The target is a diguanylate cyclase domain-containing protein from the Rhizobium/Agrobacterium group.

Target sequence: MSTAESPDGVILVVRVGNFDEIGRRYGPQWADTLLQSIAWIVHSSVRHGDLVARVASDEVGIYLPNATMENVNKICERIRARVYETTFIAGQERQIPVTVRFGGTRVGDQSAFQALSEAANSAALAEEEAGPLLFRELFS

Starting minibinder sequence: QSIEELIEKFHRFLFDADKEGVLEIDGVKFITRNGKAYLKNDDGSEEEVPYFIIFYLLIKKAKKQ

Folding the sequences together gives this model.
Amino acid sequence: MSTAESPDGVILVVRVGNFDEIGRRYGPQWADTLLQSIAWIVHSSVRHGDLVARVASDEVGIYLPNATMENVNKICERIRARVYETTFIAGQERQIPVTVRFGGTRVGDQSAFQALSEAANSAALAEEEAGPLLFRELFS
Amino acid sequence: QSIEELIEKFHRFLFDADKEGVLEIDGVKFITRNGKAYLKNDDGSEEEVPYFIIFYLLIKKAKKQ
């Protein structure tokens, strides 16, 4: 019964920072292709047993059934680095700068809509701060 | 059916924008159409729902088993 654990795991959300602009400039099909590429990077950055799915038009979700604060930080750093290292090319052979931000929520007794709100609020805080993502509330 | 299989089906489902699909979780139906997901109410009406809702419900279903 410790509030310092996440016994049912956590969900992380990876949001593409300029997704609406990319969709307007290069079209919705290319934006979907970009999101598939991000989902691939995310999938390659997690372990067996971690689950990945698109959770919004501009977001990829990760379920971590056995999350620790350390492995959450490592996964997020790995994803950010791989996205930074990847060259995304739109039609007309233009390179697209792509950034990602991270949010999270604990899997628990809250409703699905409450969990969505928690994950979205976490991501909004990350957008406002330059620096490491803070996840301590997932493990308090 | 394992949670991994359900999540994989959901994942492919959302990236296949040219198909209409149906997913049922504990008697509740979700429909995808043109890259969007909808909850189908008992009266036949549909409400668009964020993909996250479906993902969370699948995870909760798996944890109950």

None of these binders was made or tested; all structures and binding effects are predictions.

After H11S/L14E/I53Y/K60L, predicted affinity is far lower than for the starting design, which remains the current lead. Originally, His11 touches target Ala53, Ile53 meets target Ala112, Phe113 and Leu116, and Lys60 hydrogen-bonds to the backbone of target Gly108. The variant cannot be placed reliably, so the fate of these contacts is unknown.

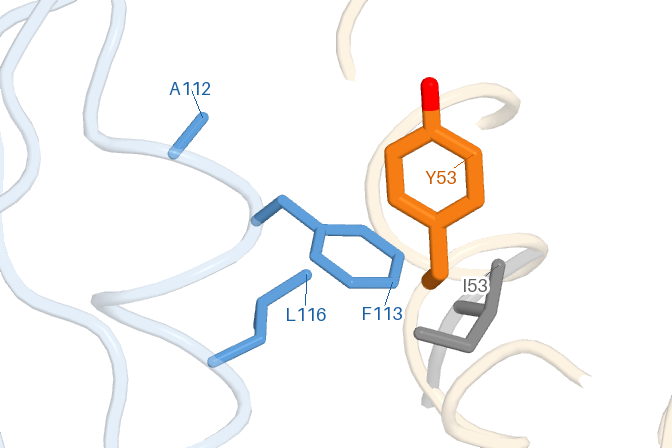
I53Y near target Ala112, Phe113 and Leu116, with the old side chain gray, the new one orange and target residues blue. Throughout, dashed lines are the polar contacts of just the one model drawn; the text counts only contacts that most of the models share.

Introduced into the starting binder, P50I/F55A/L57V/I59V is a large setback for predicted binding. No dependable complex emerges. Phe55 had covered target strand residues including Ile11, Val55 and Tyr63, and alanine's single methyl group would probably leave that hydrophobic surface unfilled.

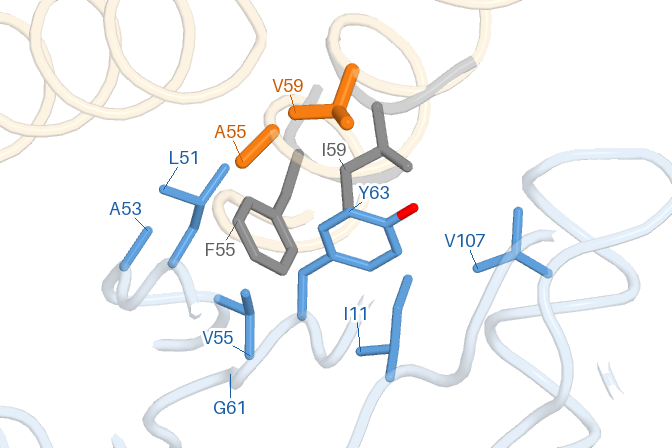
F55A/I59V overlaid on the earlier pose, near target Ile11, Val55 and Tyr63.

Predicted engagement of the target by the P50K/Y51F/A62K/K63I variant intensifies, making it the current lead. Lys63 reached only target Asp8, whereas Ile63 adds target Tyr63 and Val107, plausibly extending the second helix's hydrophobic footprint. Phe51 keeps only target Ala56, and neither new lysine makes a lasting contact. The binder also shifts, losing a backbone hydrogen bond between Phe52 and target Val55, so no single mutation can take the credit.

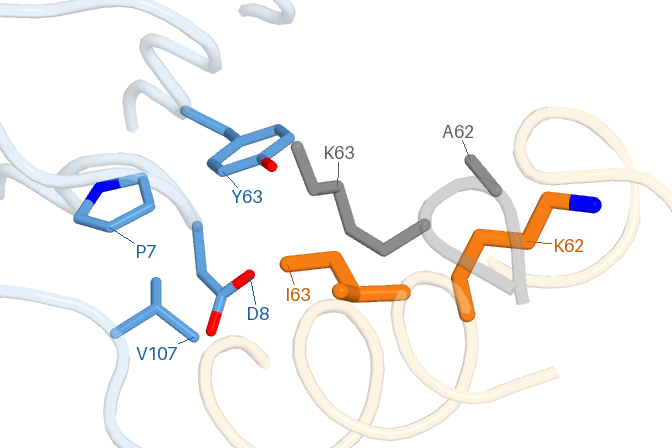
A62K/K63I beside target Asp8, Tyr63 and Val107.

Modelled binding after F30I/F52Y/I59Y/K64Y deteriorates sharply. In the current lead, Phe52 rests against target Val13 and Val55, and Ile59 against target Ile11 and Tyr63. Tyrosines might crowd these sites or bury unpaired hydroxyls, though there is no trustworthy bound structure to confirm it.

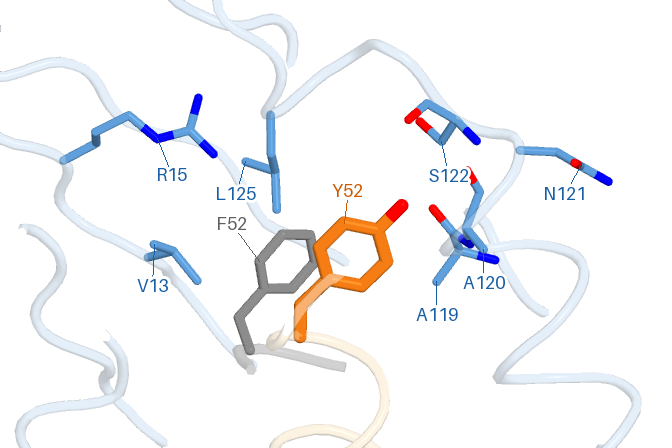
F52Y overlaid on the earlier pose, near target Val13, Arg15 and Ala119.

With L14I/F52L/I53L/I63V, the binder is predicted to greatly underperform the current lead. All four positions had touched the target, including Leu14 at target Val55 and Ala56. Every replacement stays hydrophobic, which suggests that shape matters too, but the variant's placement is too uncertain to identify a cause.

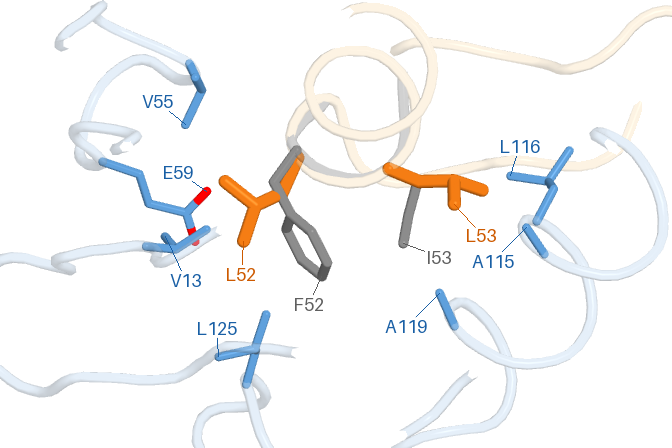
F52L/I53L overlaid on the earlier pose, near target Val13, Val55 and Leu116.

After F10Y/L14Y/F52L/I59V, computed affinity is higher, and this variant becomes the current lead. On the first helix, Phe10 and Leu14 offered only packing. In a shifted pose, Tyr10 and Tyr14 hydrogen-bond to the backbones of target Arg54 and Ala56, respectively. Tyrosine may suit this strand because it combines a ring for packing with a hydroxyl for exposed backbone groups.

Leu52 keeps target Val13 and Val55 and adds target Phe113 and Ser117, while Val59 retains isoleucine's partners. Both mutations appeared earlier in losing variants, so a poor combination does not condemn each member.

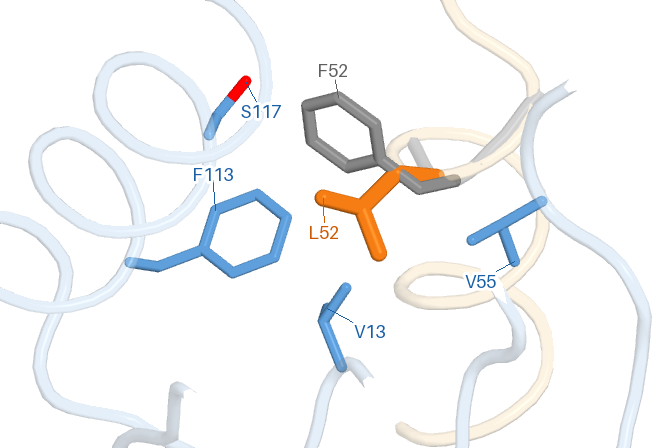
F52L among target Val13, Val55, Phe113 and Ser117, with the old binder overlaid on the new pose.

Introducing F15L/F51D/K62L/I63V is a major setback for predicted binding. The variant finds no convincing position. Aspartate puts a charge where Phe51 lay against target Val55, and valine shortens the side chain facing target Asp8, Tyr63 and Val107. Either could be costly.

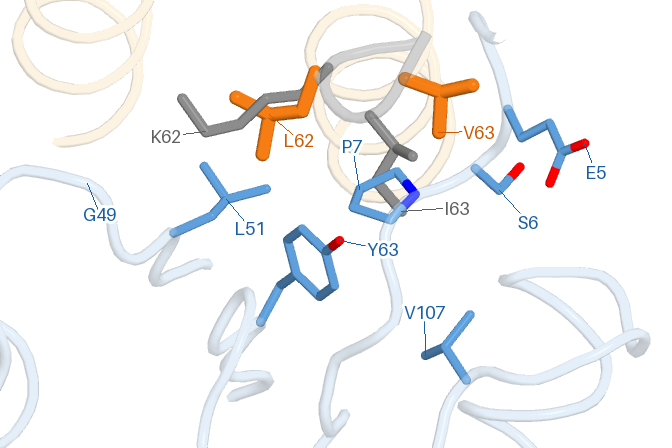
K62L/I63V near target Leu51, Tyr63 and Val107.

Modelled engagement by the Y14L/K50P/L52I/K62A variant wanes steeply. The binder moves, and both tyrosine hydrogen bonds to the target backbone disappear, although Leu14 gains a backbone bond to target Gln36. Pro50 loses lysine's bond to target Asn121, Ile52 trades target Val13, Phe113 and Ser117 for Leu116, and Ala62 gives up target Leu51. These losses may add up.

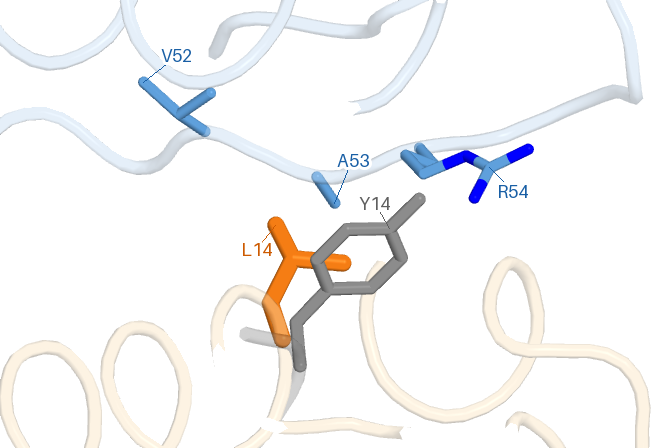
Y14L near target Val52, Ala53 and Arg54, with the old binder overlaid on the new pose.

Predicted binding after F15K/K50P/L52I/F55W deteriorates. Trp55 keeps all of phenylalanine's partners and adds target Ile11, but Pro50 and Ile52 shed the same contacts as before, and Tyr56 loses its hydrogen bond to target Gly108. A ring that touches more of the target does not guarantee a better interface overall.

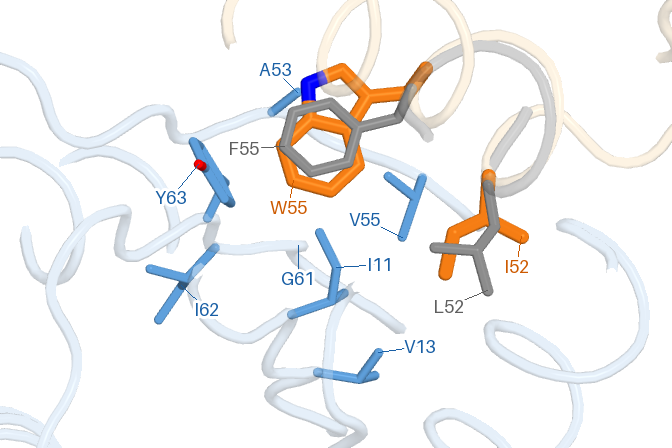
L52I/F55W against target Ile11, Val13, Val55 and Tyr63.

Carrying H11Y/F15N/I53S/F55H, the binder is expected to fall far short of the current lead. Its bound arrangement is unresolved. Serine removes most of the side chain that met target Phe113, and the smaller, more polar histidine probably matches Phe55's hydrophobic site poorly.

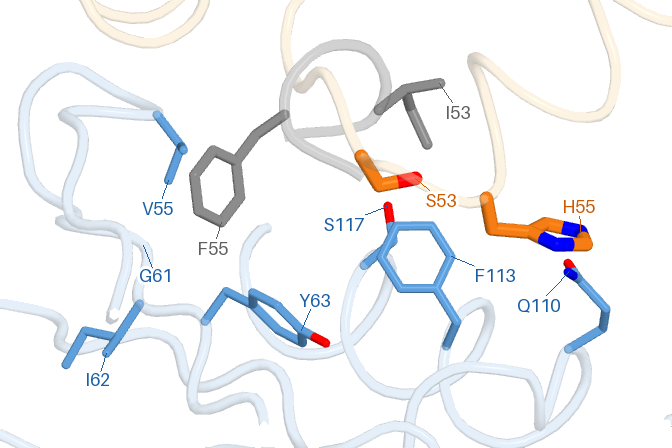
I53S/F55H overlaid on the earlier pose, near target Val55, Tyr63 and Phe113.

After Y10M/H11I/L52R/K62Y, predicted affinity is much lower. Arg52 forms a salt bridge with target Glu59, and Tyr62 hydrogen-bonds to the backbone of target Gly49. However, the binder shifts, Ile11 moves to target Trp40 and His43, and positions 10 and 14 lose their hydrogen bonds. The new polar contacts apparently cannot replace those bonds and leucine's packing against target Val13 and Phe113.

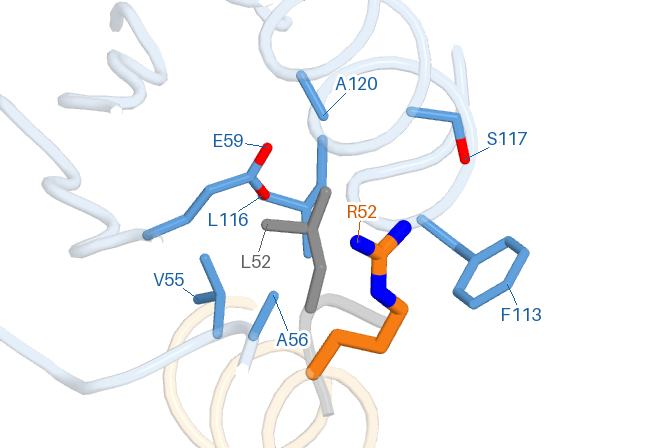
L52R near target Val55, Glu59 and Leu116.

In the current lead, H11I/F15E/L52M/F55L is a severe setback for computed binding. Leucine lacks Phe55's broad aromatic face, and methionine is more flexible than the leucine it replaces beside target Val13. Looser packing is plausible, but without a credible complex it remains a guess.

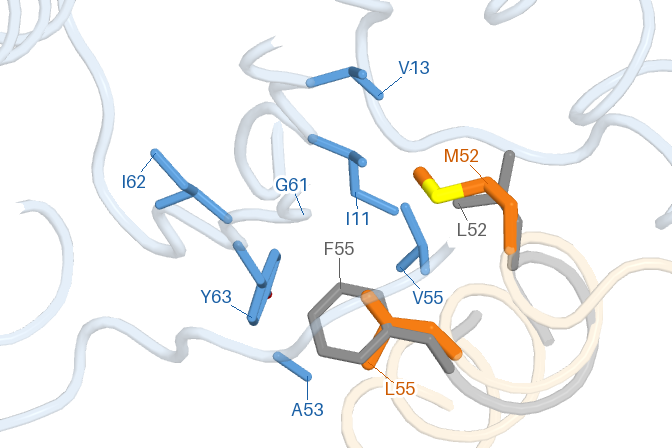
L52M/F55L near target Val13, Val55 and Tyr63.

Predicted engagement by the Y14L/I53L/F55Y/Y56L variant drops sharply. No reliable pose is found. Leucine side chains cannot reproduce the hydrogen bonds from Tyr14 to target Ala56 or from Tyr56 to target Gly108 and Gln110, and Tyr55 would bring a hydroxyl into a largely nonpolar site.

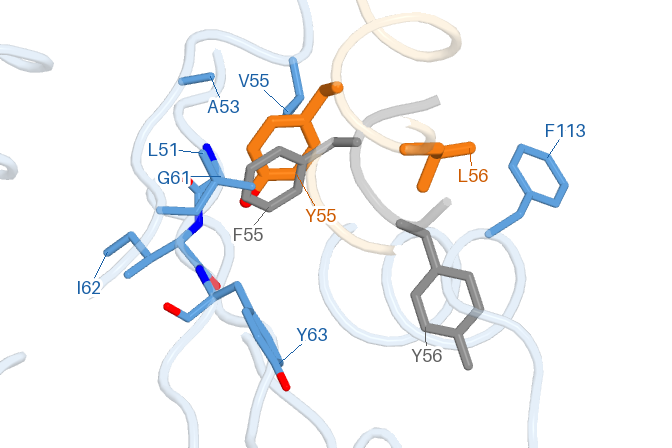
F55Y/Y56L near target Val55, Tyr63 and Phe113.

Computed binding after I7L/K50D/I63M/K64R worsens greatly. Met63 keeps isoleucine's partners, and position 64 still makes no persistent contact. The cause may lie elsewhere: Leu7 releases target Leu51, Asp50 loses target Asn121, and the repositioned binder gives up Tyr14's hydrogen bond to target Ala56 along with some of Leu52's packing.

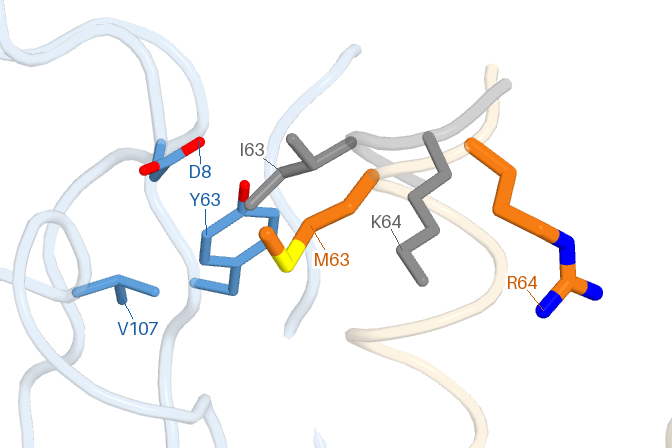
I63M/K64R beside target Asp8, Tyr63 and Val107.

With F15E/E20D/K50S/I53E, the binder is predicted to perform like the current lead, which is retained. Phe15 only grazed target Gln36, and loop position 20 has no stable partner. Glu53 still lies against target Phe113, perhaps through its methylene groups. Ser50 loses the hydrogen bond to target Asn121, suggesting that this bond is dispensable.

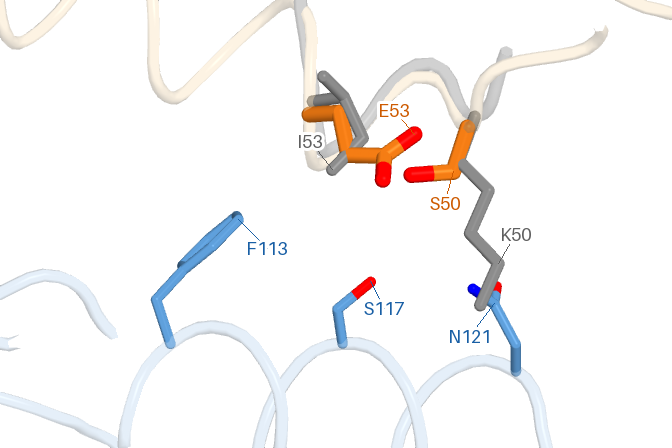
K50S/I53E near target Phe113, Ser117 and Asn121.

After F15Q/F51I/K62T/I63V, expected affinity is far lower. Smaller side chains replace Phe51 at target Val55, Lys62 at target Leu51 and Tyr63, and Ile63 at target Asp8, Tyr63 and Val107. Reduced reach could explain the loss, although the variant cannot be positioned with confidence.

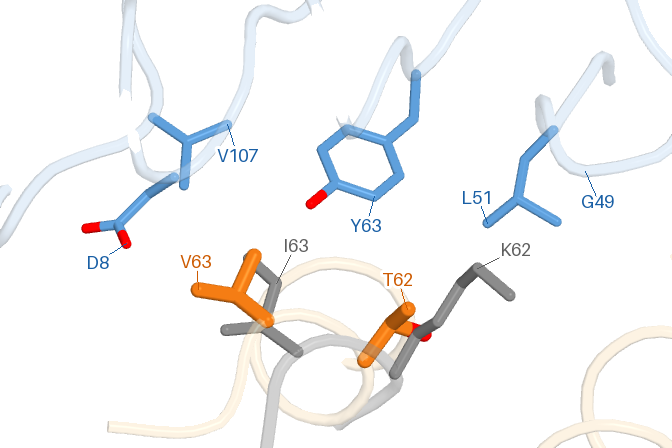
K62T/I63V near target Asp8, Leu51, Tyr63 and Val107.

The best design combines P50K/Y51F/A62K/K63I with F10Y/L14Y/F52L/I59V and is predicted to bind far better than the start.

Final sequence: QSIEELIEKYHRFYFDADKEGVLEIDGVKFITRNGKAYLKNDDGSEEEVKFLIIFYLLVKKKIKQ

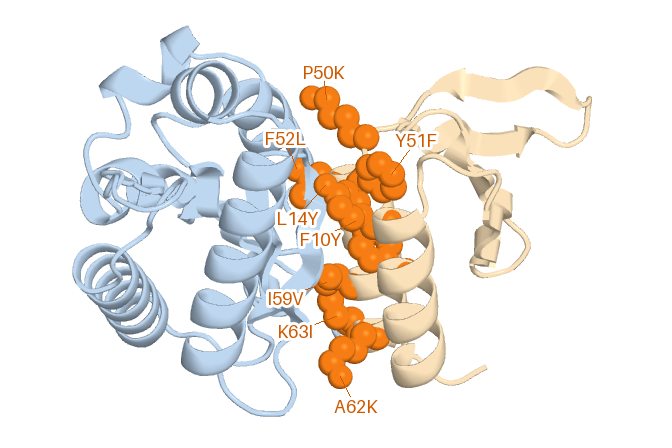
The final complex, with the target pale blue, the binder pale orange and side chains that differ from the start as orange spheres.

The predictions favor a binder whose second helix lays closely fitting hydrophobic side chains across the target's strands: Phe51 and Leu52 around target Val55, Phe55 at the center, and Val59 and Ile63 around target Tyr63, with the long Lys62 alongside. They also favor tyrosines at binder positions 10, 14 and 56, which both pack and hydrogen-bond to the target backbone. On the first helix, Ile7 and His11 add contacts with target Leu51 and Ala53. Binder positions 15, 20, 50 and 53 accept at least some polar substitutions.

Because mutations always came in groups, the warnings are inferences. The predictions argue against replacing the binder's Phe55 or hydrogen-bonding tyrosines, shortening its residues 51, 62 or 63, or exchanging its Leu52 for isoleucine, methionine or arginine, even when a salt bridge is gained.